Designing a minibinder for a Pseudoalteromonas YaeQ family protein

The target is a YaeQ family protein from Pseudoalteromonas.

Target sequence: MADKSRLFKAHIDVSDIDHHRYEHKDFTLALLPNEDITHFLLKLIGYSLLPLNEANIYSPKAHVFNPDVGIQSLDERFEIWLDAGFPSIKRIDKASHKAKQIIILTPTYSDWLDENKQKLRLIDNLQLISIDNCFINNIEDNIERKLDWSVILESNKISISDNHGFYEANLNTLSLA

Starting binder sequence: SAEEKARRLRREIEEGARRGIIEREEAESMLSFLDQIMKMEEAENFAFWFQVLVDIVQEELSR

Modelled complex:
């Protein structure tokens, strides 16, 4: 990251063609001391996959069990629980009992998937989505403190335009059967 | 109180910006983040993010 700031001022504009969802959100988010930029970007990508006016980006847990991104239901459970990266099987299993749907958004070519595939198959409400590392790296290479994204979701593809470029990748829903 | 802590942090950010220690655009982001934090309903969410912002402000003030 070229600048020293851990604070990002985000404008995210989403056009979800498949679901006829057209939303935008302005907010500020901090890169945490123990958080690499790849995880930070995956959280924002995951947030962009969800209805922006219903979803929240949560704090990491010391005392409360929350997702990275999610939509909380009225009965203190989650409609959608989304974790970015490589959460532990113990965490995923626990989350599976608190949410209607669990989504894991993970980079492609991860040993994590190979090591955990058999256990992940046992979780009925899990959706595993992978996204190519090149997509994430290209965004990371151009990232600025003022994050201005135009996101298009269509036909299992995500496209992001920022002030520096246009990036596109497939959202690969992985079968664990 | 949370309101007193927020008022003090706001003053620190504004003073840092006035003295040129904190870049104006960064100060605007810090103040926007503070406003977001003050709207949080859960005490643990508030406590976590408020401390993150305090740390960021101190990092900038100490360069």
């Amino acid at each position: 990251m070229a600048d020293k700031s851990r604070l990002f001022k985000a404008h995210i504009d989403v056009s979800d063609i498949d679901h006829h969802r057209y939303e935008h959100k302005d907010f500020t988010l901090a890169l945490l001391p123990n958080e690499d930029i790849t995880h930070f970007l995956l959280k924002l990508i995951g947030y962009s996959l969800l209805p922006l006016n219903e979803a929240n980006i949560y704090s990491p847990k010391a005392h409360v069990f929350n997702p990275d991104v999610g939509i909380q239901s009225l009965d203190e459970r989650f409609e959608i629980w989304l974790d970015a990266g490589f959460p532990s099987i113990k965490r995923i299993d626990k989350a599976s009992h608190k949410a209607k749907q669990i989504i894991i958004l993970t980079p492609t070519y991860s040993d994590w998937l190979d090591e955990n595939k058999q256990k992940l198959r046992l979780i009925d409400n899990l959706q595993l989505i992978s996204i190519d590392n090149c997509f994430i790296n290209n965004i990371e290479d151009n990232i600025e403190r003022k994050l201005d994204w135009s996101v298009i979701l269509e036909s299992n593809k995500i496209s992001i335009s920022d002030n520096h470029g246009f990036y596109e990748a497939n959202l690969n829903t992985l079968s664990l059967a | 109180s949370a309101e007193e802590k927020a008022r003090r942090l706001r003053r620190e950010i504004e003073e840092g910006a006035r003295r040129g220690i904190i870049e104006r655009e960064e100060a605007e982001s810090m103040l926007s983040f503070l406003d977001q934090i003050m709207k949080m309903e859960e005490a643990e969410n508030f406590a976590f993010w408020f401390q993150v912002l305090v740390d960021i402000v101190q990092e900038e003030l100490s360069r």

All structures and binding outcomes here come from computational prediction, not from measurement.

Q: How does F48Y+D55L, in the binder's third helix, compare with the starting design?

A: It ranks far worse. F48 originally rests against target L32, S59 and P60, while D55 only grazes target R6. The variant cannot be placed reliably, so neither the added hydroxyl nor the lost charge can be singled out. The starting sequence remains the working design.

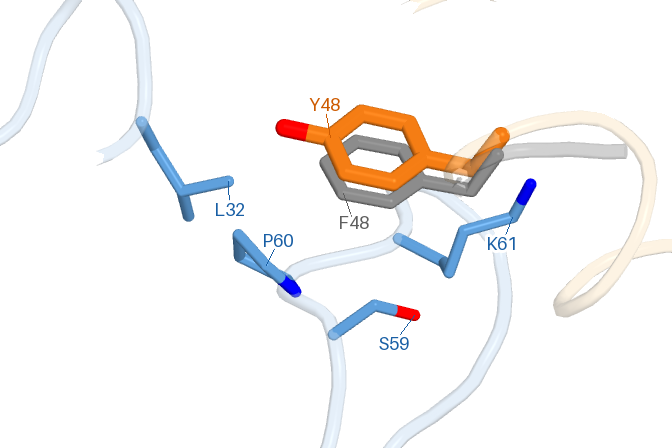
F48Y near target L32, S59, P60 and K61, with the old side chain gray, the new one orange and target residues blue. These views use one predicted model apiece and draw its polar contacts as dashes; some don't hold up in repeat predictions, and the text doesn't count them.

Q: What does W49E+I56K do in the same helix?

A: Predicted binding is much weaker. In the working design, W49 lies against target L32 and S59, and I56 against target R6 and L7. The variant's position is uncertain, but putting charges in place of nonpolar side chains plausibly spoils the packing around these leucines.

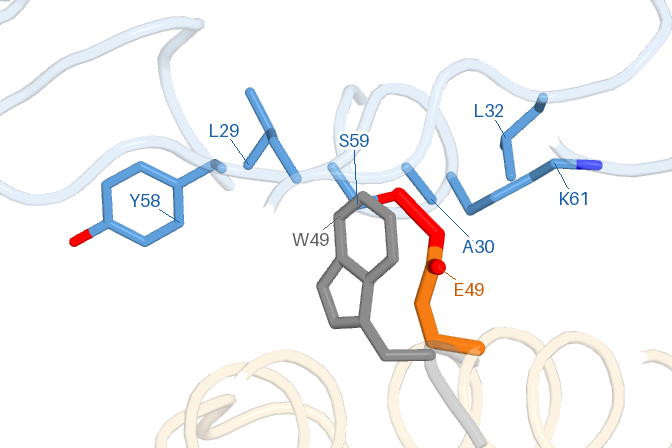
W49E with target L32, Y58 and S59 nearby.

Q: How does E25Y+F33H, in the second helix, fare?

A: It comes out far behind in the prediction. E25 only brushes target K146, whereas F33 covers target L7, T28 and A30 on the strands. A smaller, more polar histidine may suit that patch poorly, though the variant has no dependable placement and the tyrosine could also contribute.

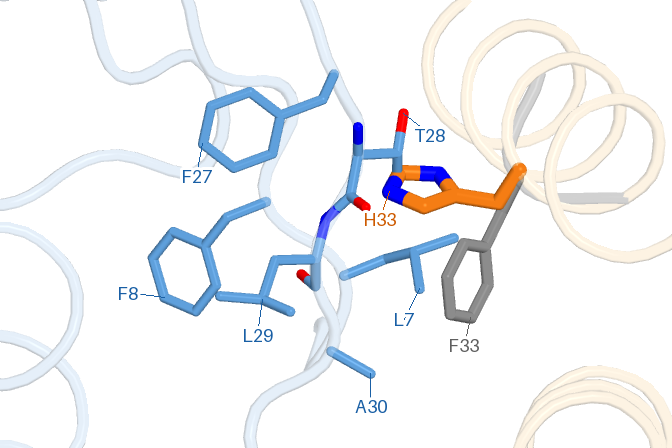
F33H near target L7, T28 and A30, with the variant laid onto the earlier design's pose.

Q: What follows from S29I, also in the second helix?

A: Predicted binding is improved. The serine touches target L7, and the isoleucine keeps that contact while reaching target K9, R145 and K146. Lysine and arginine have hydrocarbon stems beneath their charged tips, which probably give the larger nonpolar side chain a surface to settle on. Binder E25 gains a salt bridge to target R145, while binder E26 loses its hydrogen bond to target S5. S29I joins the working design.

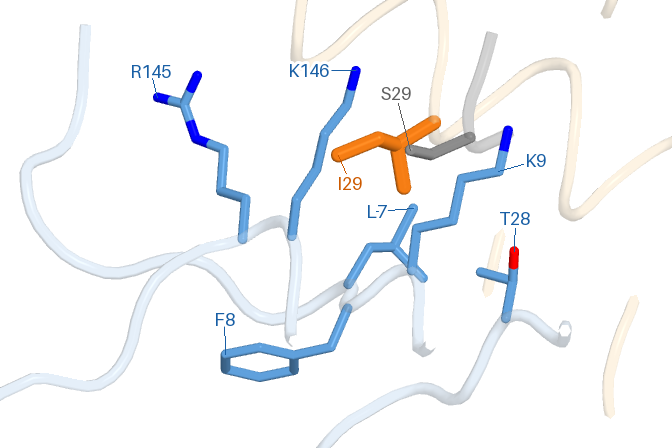
S29I among target L7, K9, R145 and K146.

Q: How does F33L+N45E, spanning the second and third helices, compare?

A: This variant ranks far worse. Beforehand, F33 sits on target L7, T28 and A30, and N45 has only a glancing contact with target S59. No reliable complex emerges to show whether the smaller side chain or the added charge is responsible.

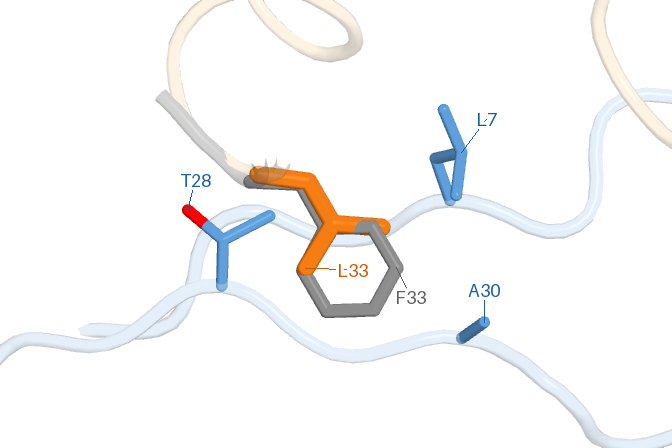
F33L beside target L7, T28 and A30.

Q: What is the effect of F48Y+E59I in the third helix?

A: Predicted binding is reduced. Y48 keeps the phenylalanine's contacts with target L32, S59 and P60 but not with K61, which now forms a salt bridge with binder E42. I59 cannot maintain the glutamate's salt bridge to target R6 and makes no lasting contact. Either loss could matter.

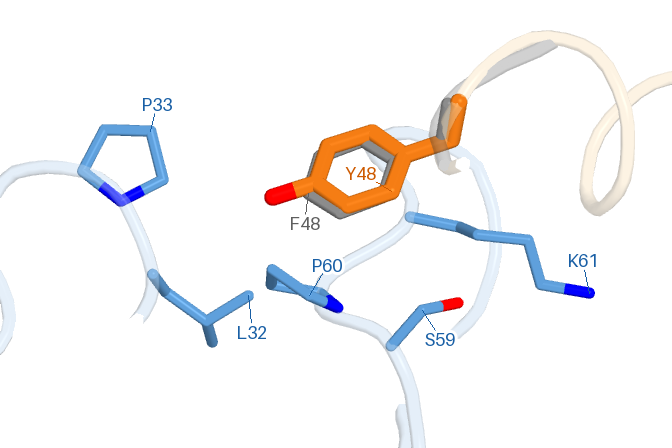
F48Y next to target L32, S59, P60 and K61.

Q: What does F33L do alone?

A: Predicted binding is much weaker. Leucine retains target T28 but loses L7 and A30. Being nonpolar is apparently not enough here, and the broad ring seems needed to span the patch. This change could by itself account for the result of F33L+N45E.

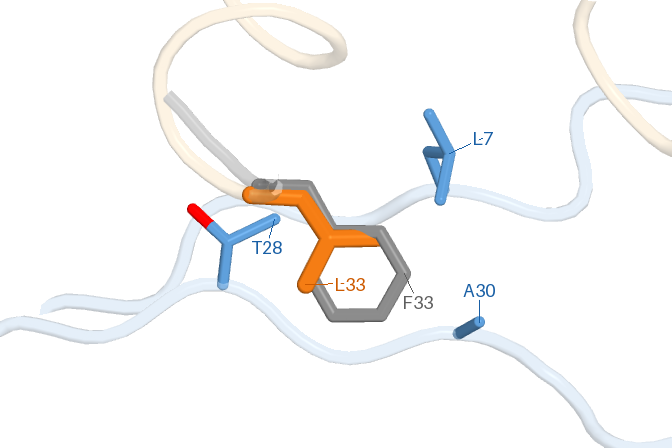
F33L with target L7, T28 and A30.

Q: How does E23A+M30L, in a binder loop and the second helix, fare?

A: It falls far behind in the prediction. Alanine removes E23's salt bridge to target R145, and binder E25 loses its bridge to that arginine too. L30 touches target L7 as methionine does. The lost charge pairing is the more visible explanation, though an effect of leucine's branched shape cannot be excluded.

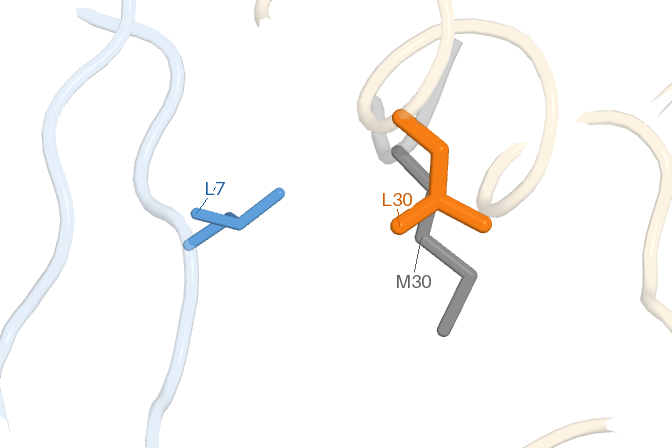
M30L beside target L7.

Q: What happens with N45E+I56V in the third helix?

A: The variant ranks better. Where asparagine only skims target S59, the longer glutamate lies against Y58 and S59 and hydrogen-bonds to both the backbone and side chain of S59. Its carboxylate probably helps secure this loop, and binder E44 also gains contact with target V64. The smaller V56 keeps target L7 and gives up R6. Both changes enter the working design, with their separate shares unknown.

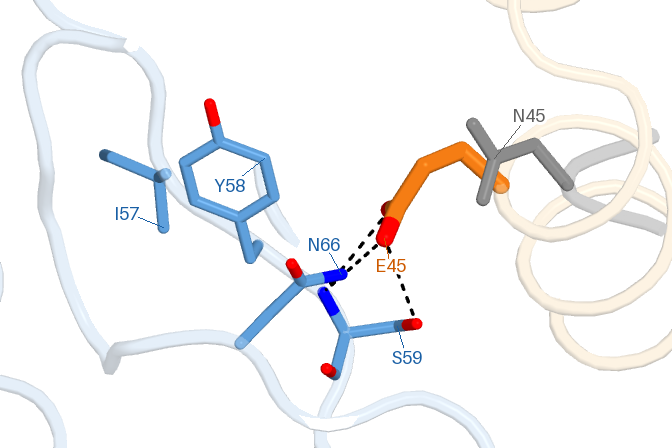
N45E near target I57, Y58, S59 and N66.

Q: And E45Q+L53A, in that helix again?

A: Predicted binding is weaker. Glutamine preserves the hydrogen bonds to target S59 and the contact with Y58, but no longer nestles against S59. A53 loses leucine's faint touch on target L7, and binder E23 loses its salt bridge to target R145. The neutral amide may be a poorer partner for the loop, or trimming L53 may loosen the binder's own packing.

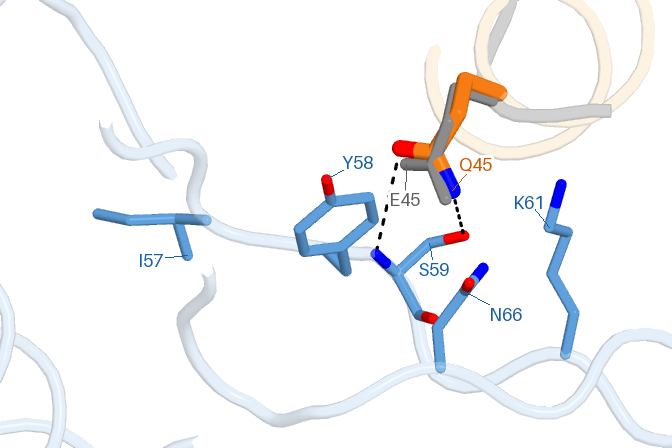
E45Q near target Y58, S59 and N66.

Q: What comes of E45K+A47Y, also in the third helix?

A: It ranks far worse. K45 keeps none of the glutamate's contacts with target Y58 and S59, and binder E44 slips away from target V64. Position 47 has no stable target contact as either alanine or tyrosine. Lysine's charged amine cannot accept hydrogen bonds as a carboxylate does, making it the likelier cause.

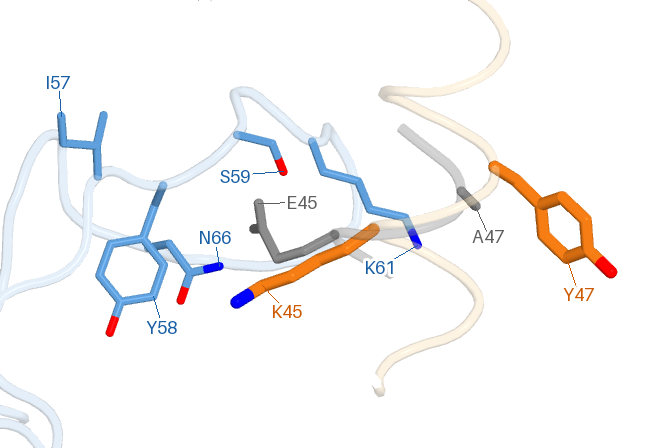
E45K+A47Y with target Y58, S59, K61 and N66.

Q: How does M30Q+E59Y, in the second and third helices, compare?

A: It comes out ahead in the prediction. Q30, unbranched near the backbone like methionine, maintains the contact with target L7. E59 no longer has a persistent partner in the working design, whereas Y59 reaches target K4, perhaps laying its ring along the lysine's stem. That new contact may explain the gain, although neither change is tested alone. Both are carried forward.

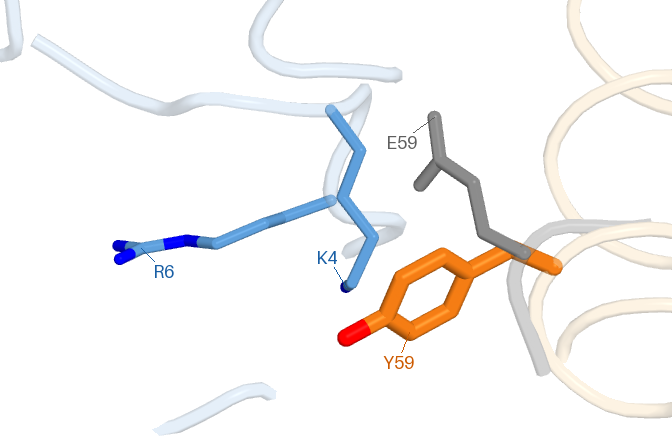
E59Y near target K4 and R6.

Q: What does Q30F+E45L do across the same two helices?

A: Predicted binding is sharply reduced. F30 still touches target L7, but L45, with no polar group on its side chain, loses the glutamate's hold on target Y58 and S59. Binder E44 also loses target K61 and H63, and binder F48 loses target S59, while binder W49 gains target L32. The losses cluster around position 45, suggesting that the loop needs a polar partner there.

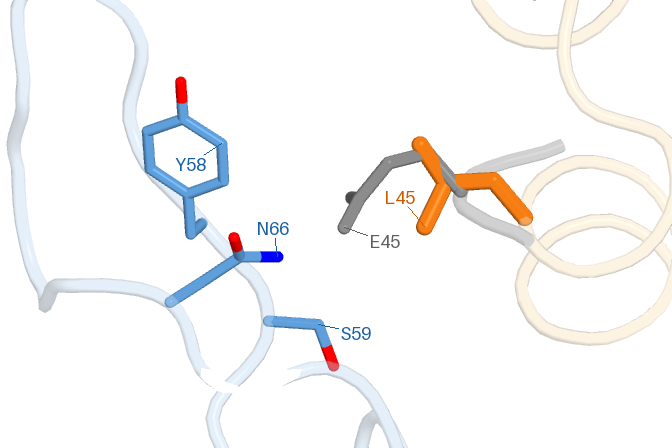
E45L beside target Y58, S59 and N66.

Q: What is the result of I29E in the second helix?

A: Predicted binding is far weaker. Isoleucine fits against target L7, K9 and R145, and with glutamate the binder has no trustworthy placement. Despite the positive charges nearby, this position seems to reward nonpolar contact with the leucine and the side-chain stems.

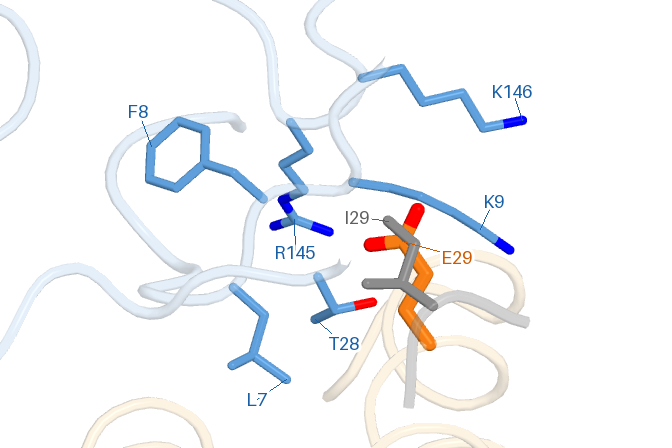
I29E among target L7, K9, R145 and K146.

Q: How does E23R+V56I, in the loop and third helix, fare?

A: It ranks worse. R23 forfeits the salt bridge to target R145 and may be repelled by it. Binder E25 loses its bridge to target K146, and binder E44 its hydrogen bond to target H63. I56 meets target S5 and L7 just as valine does, so the charge reversal is the more likely cause.

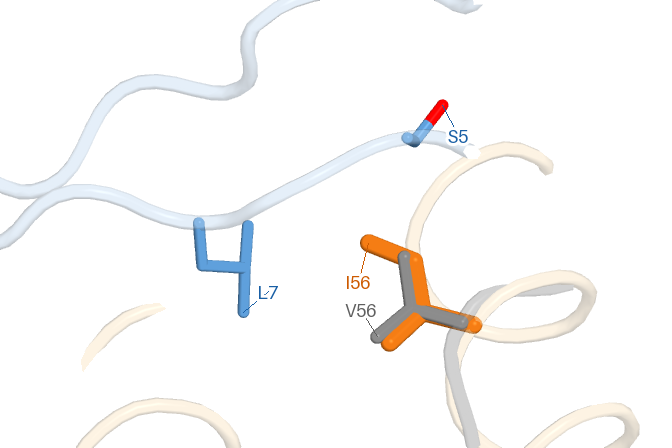
V56I beside target S5 and L7.

Q: What about E28Q+F48W, in the second and third helices?

A: The variant comes out behind in the prediction. Q28 loses the glutamate's marginal contact with target K146. W48 keeps target L32, S59 and P60 and adds K61, but binder E44 loses its hydrogen bond to target H63. The larger ring may disturb the fit against this loop, though the lost charge could also count.

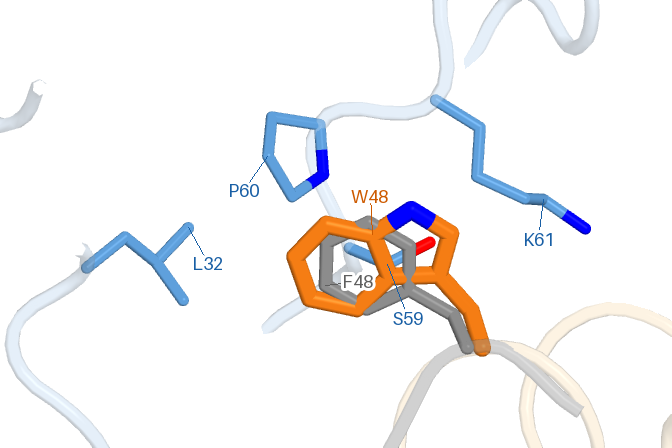
F48W against target L32, S59, P60 and K61.

Q: What does E44F+F48Q do in the third helix?

A: Predicted binding is greatly reduced. F44 stays against target K61 and V64 but cannot form the glutamate's hydrogen bond to H63. Q48 loses the ring's contact with target L32 and only skims S59, P60 and K61. Each position probably loses the chemistry that suits it, polar at 44 and aromatic at 48.

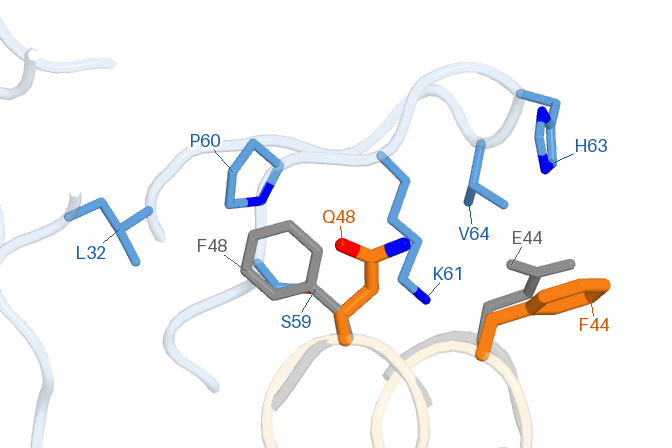
E44F+F48Q with target L32, S59, P60, K61, H63 and V64.

Q: How does E28T+Q36I, in the second helix, compare?

A: It ranks far worse. Binder E28 only just reaches target K146, while Q36 rests on target T28 and hydrogen-bonds to its backbone. Isoleucine's side chain cannot make that bond, and both new residues branch close to the backbone, which helices tend to disfavor. The variant's placement is too uncertain to confirm either explanation.

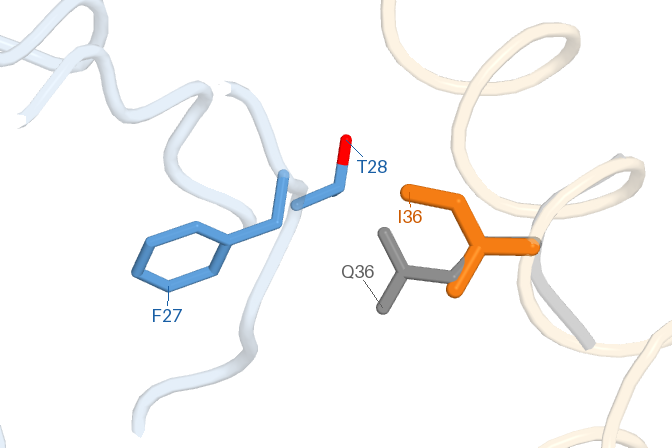
Q36I near target F27 and T28, with the variant laid onto the earlier design's pose.

The best design overall carries S29I+M30Q+N45E+I56V+E59Y. It ranks far better than the start, and its interface is predicted with confidence.

Final binder sequence: SAEEKARRLRREIEEGARRGIIEREEAEIQLSFLDQIMKMEEAEEFAFWFQVLVDVVQYELSR

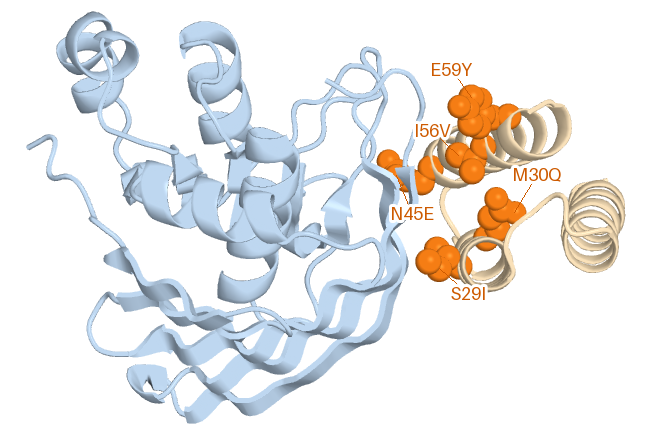
The whole final complex, with the target pale blue, the binder pale orange and side chains that differ from the start as orange spheres.

On the target's strands, the predictions favor nonpolar cover around L7, with isoleucine at binder position 29 and phenylalanine at 33. These have the clearest support, since single changes test them: avoid glutamate at 29 and leucine at 33. Binder Q30 and V56 also meet target L7, while binder Q36 supplies a hydrogen bond to the backbone of target T28.

The remaining preferences rest on paired changes and are less certain. At the target loop from S59 to V64, the predictions favor hydrogen-bonding glutamates at binder positions 44 and 45, beside phenylalanine at 48, which joins binder V52 against target L32. Variants with glutamine, lysine or leucine at 45, or tyrosine, tryptophan or glutamine at 48, all rank worse. So does the one placing charges at 49 and 56.

Around the edges, the predictions favor acidic side chains at binder positions 23, 25 and 26, facing the basic patch of target R145 and K146, and tyrosine at 59, beside target K4. They argue against removing or reversing the negative charge at 23.